The starting design was an antibody Fv modelled against a polymerase beta nucleotidyltransferase domain-containing protein from Campylobacterota, possibly a single domain of it.

Target: MEKYLNCIKELMNQYQKDGIEIIGLFGSVARGDDDIGSDIDIAYKINYDKFFSIYKDGFSQILRLEEIKEELQKRLHKKVDFVPFNEKIKNEIIYI

Starting design: VH: QVQLVESGGGVVQPGRSLRLSCASSGFTYSNSLTHWVRQPPGKGLEWVAFIGFDEYPQYYSDSVKGRFTISRDNSKNTVYLQMNSLRAEDTALYYCAREYIDSATRAYRMYWGQGTLVTVSS VL: EIVLTQSPSSLSASVQDRVTITCRASQVTDTAIAWFQQKPGKAPKLLIYATNRLQSGVPSRFRGSGSGTDFTLTISSLQPEDFATYYCQQQYTYPYTFGGGTKVDIK

All structures and binding effects described here were computed, and none was measured. Residues are numbered sequentially along each chain rather than by an antibody scheme.

The heavy chain made most of the interface. Heavy-chain F53 lay against target I46, Q61, I62 and L65, while heavy-chain L33, I101 and Y108 together covered target G58, F59, I62 and L63. Heavy-chain F50, P57 and Y59 gathered around target F52, and heavy-chain R106 formed a salt bridge with target E70. The light chain reached target F52, K56 and F59. Each design was made from the incumbent, the best design so far, and compared with it.

Heavy-chain F53->V shortened the CDR-H2 side chain that met target I46, Q61, I62 and L65. Predicted binding was essentially unchanged, and the starting design remained the incumbent. Valine touched target Y44 and P84 instead. New CDR-H3 contacts, including a salt bridge from heavy-chain R106 to target E67, may have offset the missing ring.

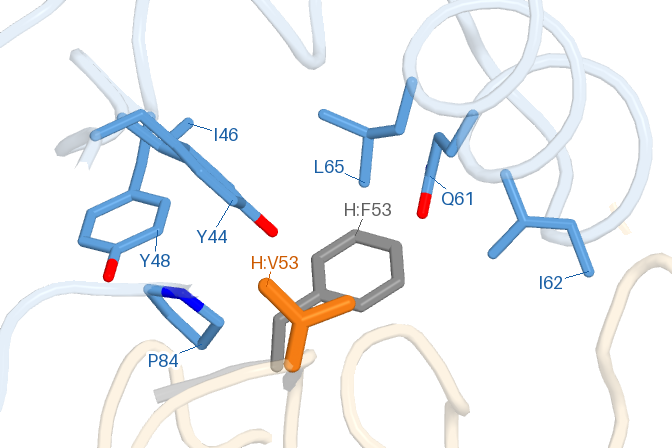
Heavy-chain F53->V near target Y44, I46, I62 and P84, with the old side chain gray, the new one orange and target residues blue. Dashes in these pictures mark polar contacts in a single prediction; the description keeps to bonds found in a majority of the models.

Light-chain Q91->E and Y94->H were made together in CDR-L3, where the glutamine had grazed target K56 and D57 and the tyrosine had rested against target F52. The pair gave a predicted gain and became the incumbent. Glutamate hydrogen-bonded to the backbone of target G58, while histidine held no persistent contact. A carboxylate is a good partner for a backbone amide, which may have helped, but neither mutation was tested alone.

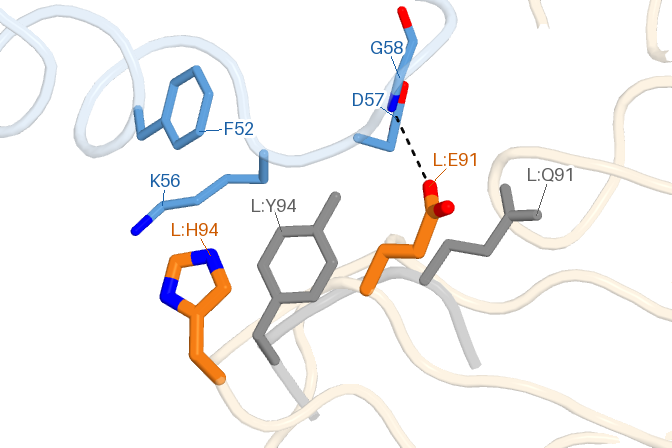
Light-chain Q91->E and Y94->H with target F52, K56, D57 and G58.

Heavy-chain N31->F replaced a CDR-H1 asparagine that touched target Y44 and L65 and hydrogen-bonded to target Y44 and the F82 backbone. The calculation favored the mutation, and it was carried forward. Phenylalanine lay among target Y44, L65, E66, K69 and F82. Heavy-chain S30 gained a hydrogen bond to target K69, while heavy-chain S103 lost its bond to target E66. Covering this partly aromatic, partly aliphatic surface probably outweighed the polar contacts given up.

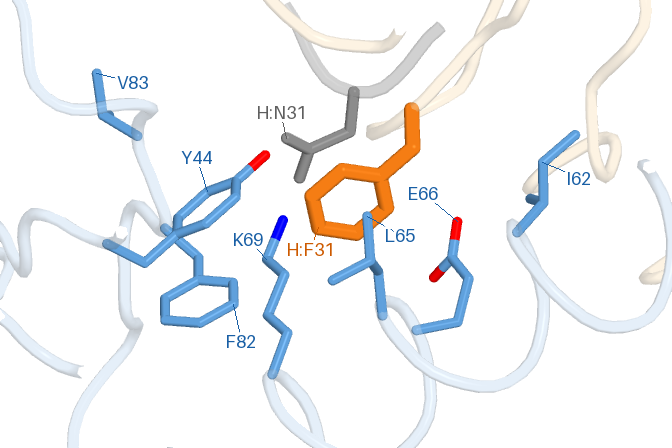
Heavy-chain N31->F with target Y44, L65, E66, K69 and F82.

Heavy-chain F31->Y added a hydroxyl to the ring lying in that patch. A large predicted loss followed, and phenylalanine stayed. Tyrosine hydrogen-bonded to the backbone of target F82, but both the ring and heavy-chain S30 lost contact with target K69. Accommodating the hydroxyl may have shifted the ring and cost more in lost hydration than the bond repaid.

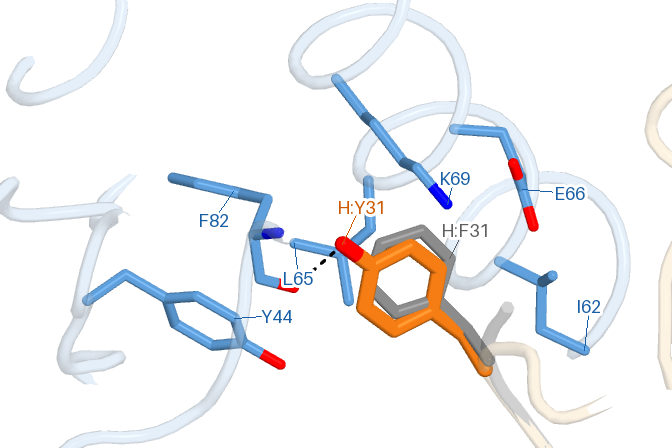
Heavy-chain F31->Y with target Y44, L65, K69 and F82.

Light-chain Y49->L and Y92->N replaced a framework tyrosine against target F59 and a CDR-L3 tyrosine against target K56. The calculation showed no clear preference, so neither was kept. Leucine contacted target D57 and F59, and asparagine hydrogen-bonded to target K56, but light-chain E91 lost its bond to target G58. These changes may have cancelled.

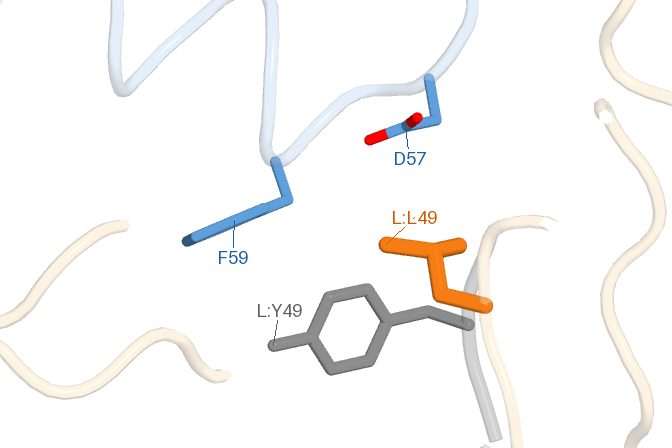
Light-chain Y49->L with target D57 and F59.

Heavy-chain Y100->F was paired with light-chain T51->A. The tyrosine had only brushed target I62, and the threonine had no lasting target contact. Predicted binding stayed level, and the incumbent stood. The replacements were equally peripheral, suggesting that neither hydroxyl contributed much.

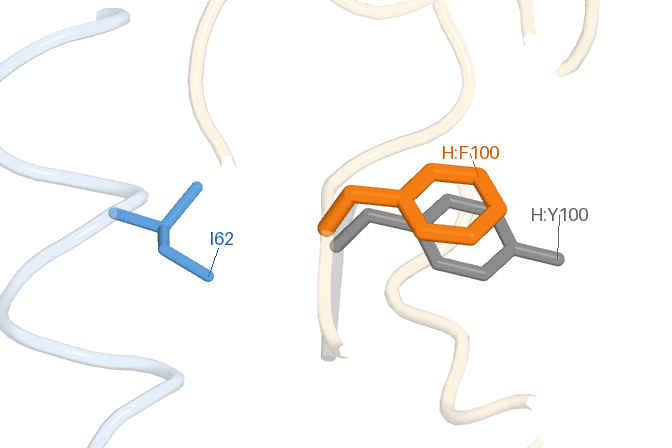
Heavy-chain Y100->F beside target I62.

Heavy-chain I101->F enlarged a CDR-H3 residue that contacted target I62 and L63 in the incumbent. The mutation was predicted to weaken binding and was dropped. Phenylalanine kept target I62 but exchanged L63 for E66. The branched aliphatic side chain probably fitted this helical surface better than a ring reaching toward an acidic residue.

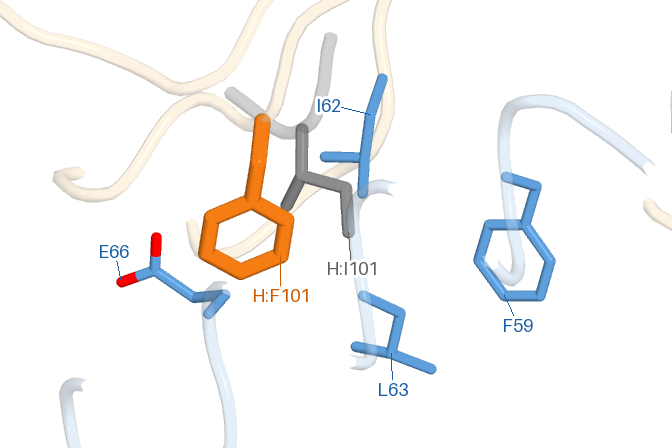
Heavy-chain I101->F with target F59, I62, L63 and E66.

Heavy-chain F53->W enlarged the ring seated against target I46, Q61, I62 and L65. The calculation disfavored it, leaving the incumbent in place. Tryptophan hydrogen-bonded to target Y44 but left Q61 and I62, and heavy-chain F31 lost its contact with target Y44. The indole may have been too bulky to fit without disturbing the adjacent patch.

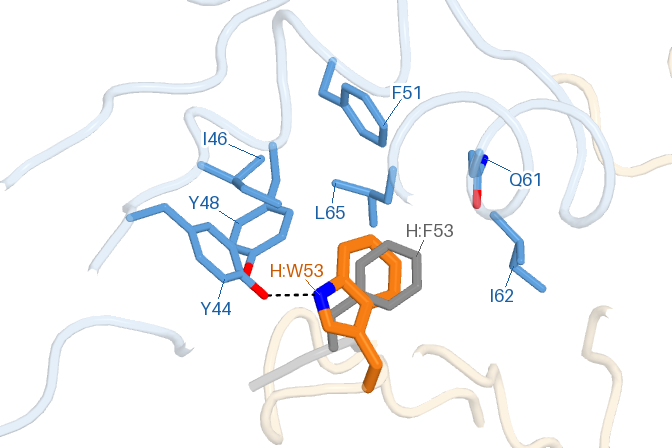
Heavy-chain F53->W with target Y44, I46, Q61, I62 and L65.

Heavy-chain E99->M and light-chain R53->L exchanged charged side chains for nonpolar ones. The glutamate had skimmed target G58, F59 and I62, and the arginine had leaned on target F59. The result was a predicted loss, and both were discarded. Methionine only grazed target I62, while leucine retained target F59. The charges were apparently removed for little new packing, although the contacts did not show which mutation was responsible.

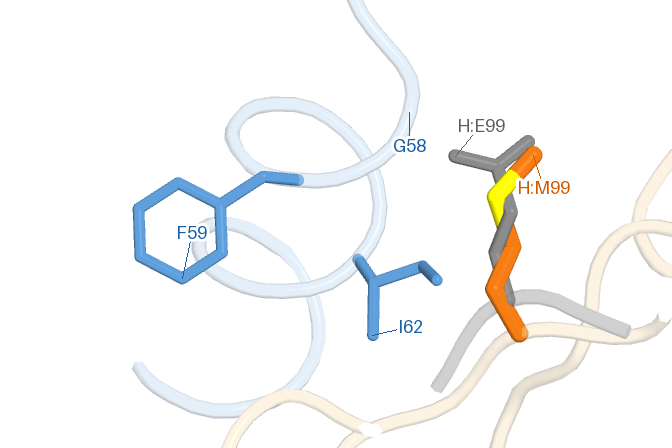
Heavy-chain E99->M with target G58, F59 and I62.

Heavy-chain S30->Y replaced the CDR-H1 serine that hydrogen-bonded to target K69. Binding was predicted to weaken sharply, so serine was retained. Tyrosine lost that bond and made only glancing contact with target P84, suggesting that a large ring had no useful place there.

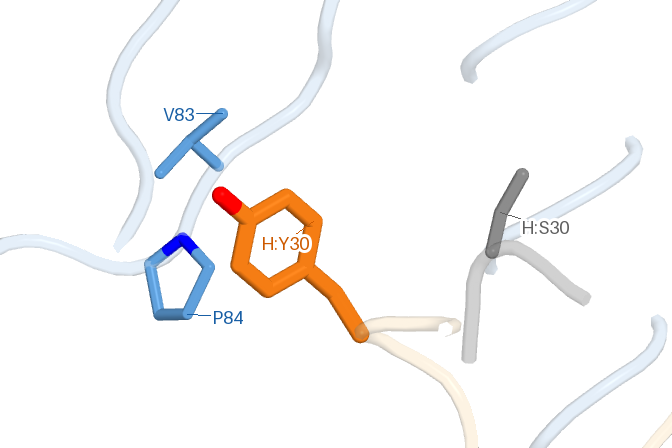
Heavy-chain S30->Y near target V83 and P84, with the old binder laid onto the new pose.

Heavy-chain Y108->W widened a CDR-H3 ring resting against target F59. It was strongly disfavored by the calculation and was not kept. Tryptophan reached target G58 as well as F59, but light-chain R53 lost target F59, and the hydrogen bonds from light-chain E91 to target G58 and heavy-chain S30 to target K69 disappeared. The indole probably crowded a region shared by both chains.

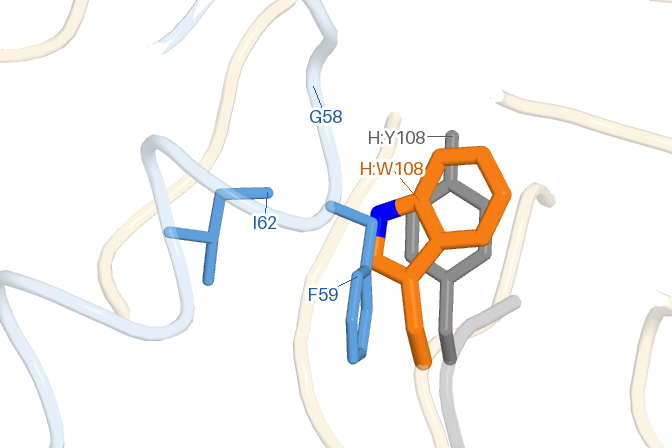
Heavy-chain Y108->W with target G58, F59 and I62.

Heavy-chain S30->N put a somewhat larger polar residue in place of the serine bonded to target K69. This produced a predicted loss, and the incumbent was unchanged. Asparagine kept the hydrogen bond and also lay against the lysine, so the contacts did not explain the result. The loop may simply have preferred a smaller residue.

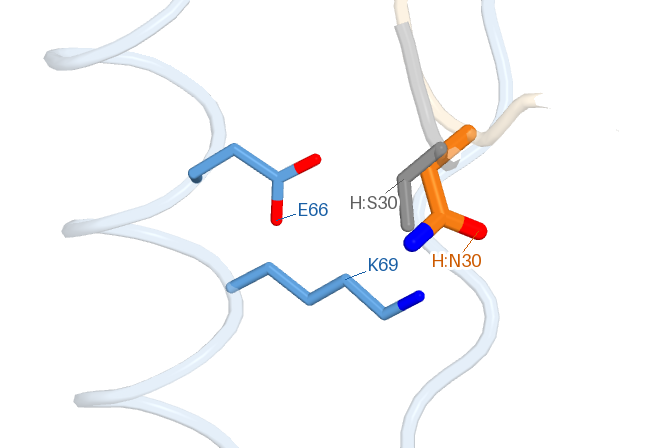
Heavy-chain S30->N with target E66 and K69.

Light-chain D30->Y altered a CDR-L1 residue that had no stable contact with the target. The predicted effect was neutral, and aspartate remained. Tyrosine reached target K56, but contact with a flexible lysine in a loop probably offered little.

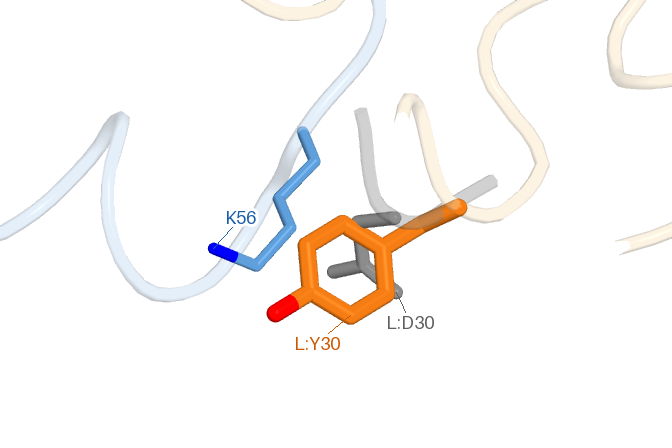
Light-chain D30->Y beside target K56.

Heavy-chain L33->S and F53->L changed the leucine covering target G58 and I62 and the phenylalanine against target I46, Q61, I62 and L65. The design showed a large predicted loss and was set aside. Serine made no sustained contact, whereas the new leucine kept the ring's partners. Because valine had been tolerated at heavy-chain position 53, albeit in an earlier background, removal of heavy-chain L33 was the likelier cause, but it was not tested alone.

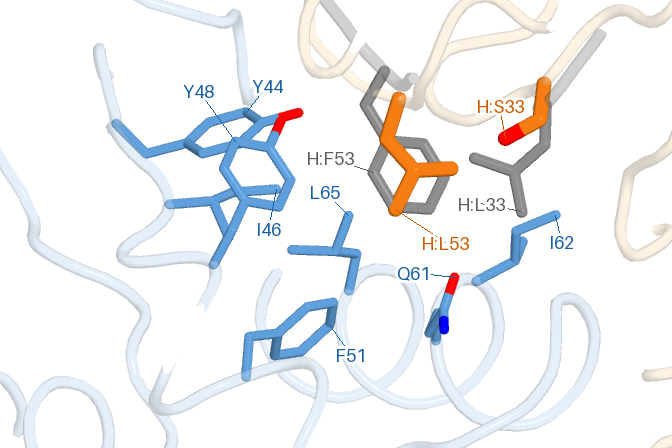
Heavy-chain F53->L and L33->S with target I46, Q61, I62 and L65.

Heavy-chain P57->A removed a CDR-H2 proline that touched target Y48 and F52. The mutation was predicted to strengthen binding, and this design became the incumbent. Alanine kept only target Y48, which now hydrogen-bonded to the backbones of heavy-chain F53 and D54 instead of heavy-chain Y56. Light-chain E91 lost its bond to target G58. Releasing the proline's constraint may have let the loop settle more closely around the target tyrosine.

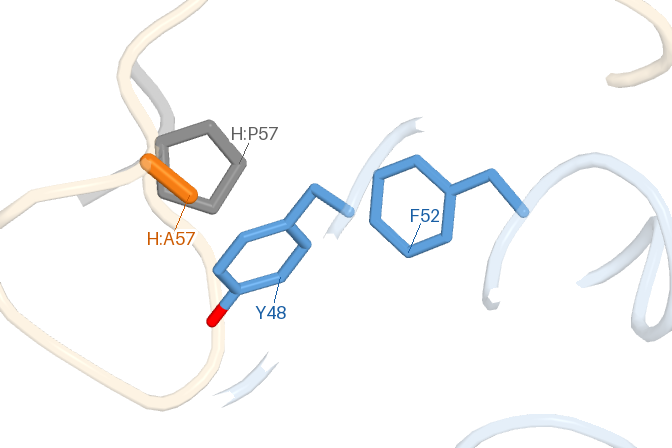
Heavy-chain P57->A with target Y48 and F52.

Heavy-chain F31->L was combined with heavy-chain Y56->R. The phenylalanine had spanned target Y44, L65, E66, K69 and F82, and the tyrosine had lightly touched target F85, N86 and E87. The calculation disfavored the pair, and neither was adopted. Leucine held only target L65 and E66, arginine met target Y48, and heavy-chain S30 lost its bond to target K69. Reduced coverage of the aromatic patch was a plausible cause.

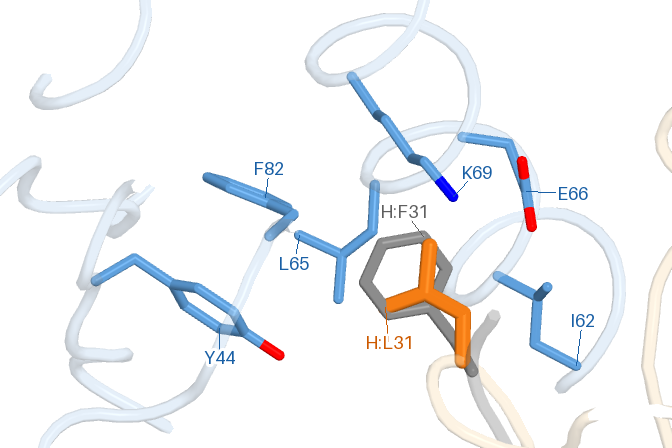
Heavy-chain F31->L from the paired design, with target Y44, L65, E66 and F82.

Heavy-chain F31->L was also made alone, removing the same ring from target Y44, L65, E66, K69 and F82. The predicted loss was large, and the incumbent was kept. Leucine again reached only target L65 and E66, and the bond from heavy-chain S30 to target K69 again vanished. Hydrophobicity without the ring's reach therefore seemed insufficient. The milder loss in the paired design suggested that heavy-chain Y56->R had partly compensated.

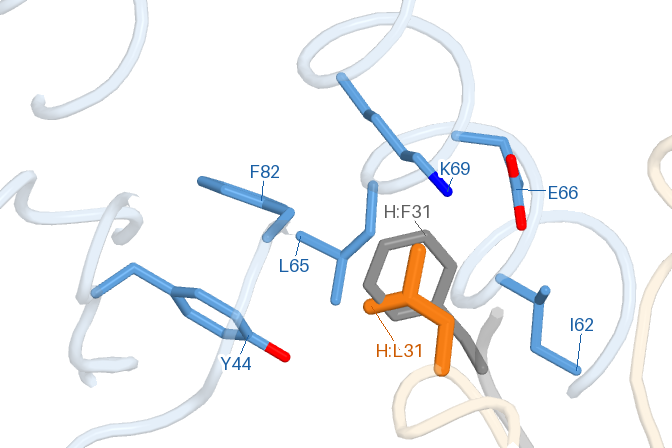
Heavy-chain F31->L alone, with target Y44, L65, E66, K69 and F82.

The best design overall carried light-chain Q91->E and Y94->H with heavy-chain N31->F and P57->A. It showed a large predicted gain over the starting design, and its interface was modelled with confidence. In that model light-chain H94 touched target F52, while the light-chain E91 hydrogen bond was absent, leaving the basis of the light-chain gain uncertain.

Final design: VH: QVQLVESGGGVVQPGRSLRLSCASSGFTYSFSLTHWVRQPPGKGLEWVAFIGFDEYAQYYSDSVKGRFTISRDNSKNTVYLQMNSLRAEDTALYYCAREYIDSATRAYRMYWGQGTLVTVSS VL: EIVLTQSPSSLSASVQDRVTITCRASQVTDTAIAWFQQKPGKAPKLLIYATNRLQSGVPSRFRGSGSGTDFTLTISSLQPEDFATYYCQQEYTHPYTFGGGTKVDIK

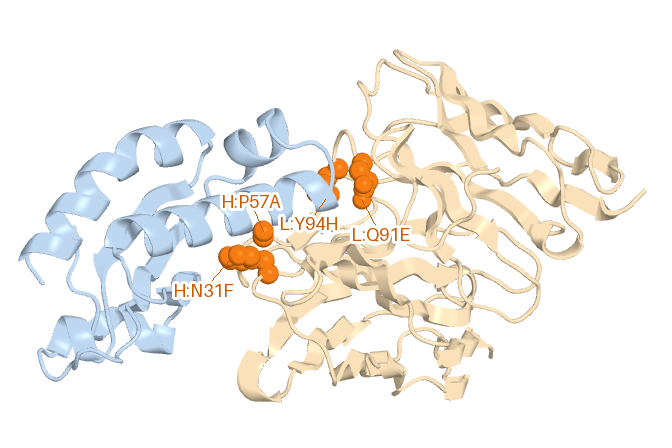
The final complex, with the target pale blue, the binder pale orange and side chains that differ from the start as orange spheres.

Taken together, the predictions favored closely sized nonpolar side chains over the target helix bearing F59, I62 and L65 and the aromatic residues beside it. The clearest preference was for phenylalanine at heavy-chain position 31, against target Y44, L65 and F82, where asparagine, tyrosine and leucine all did less well. The calculation also favored a small serine at heavy-chain position 30 beside target K69, isoleucine at heavy-chain 101, and probably leucine at heavy-chain 33. Alanine was preferred to proline at heavy-chain 57, where the loop backbone engaged target Y48, and light-chain E91 and H94 were favored as a pair. Heavy-chain position 53 tolerated valine but gained nothing from it.

The changes to avoid were bulkier side chains at heavy-chain positions 30, 53, 101 and 108, and joint replacement of heavy-chain E99 and light-chain R53 with nonpolar residues. Added contacts with target K56 brought no net predicted benefit, and a new hydrogen bond did not make up for disturbed packing around heavy-chain F31.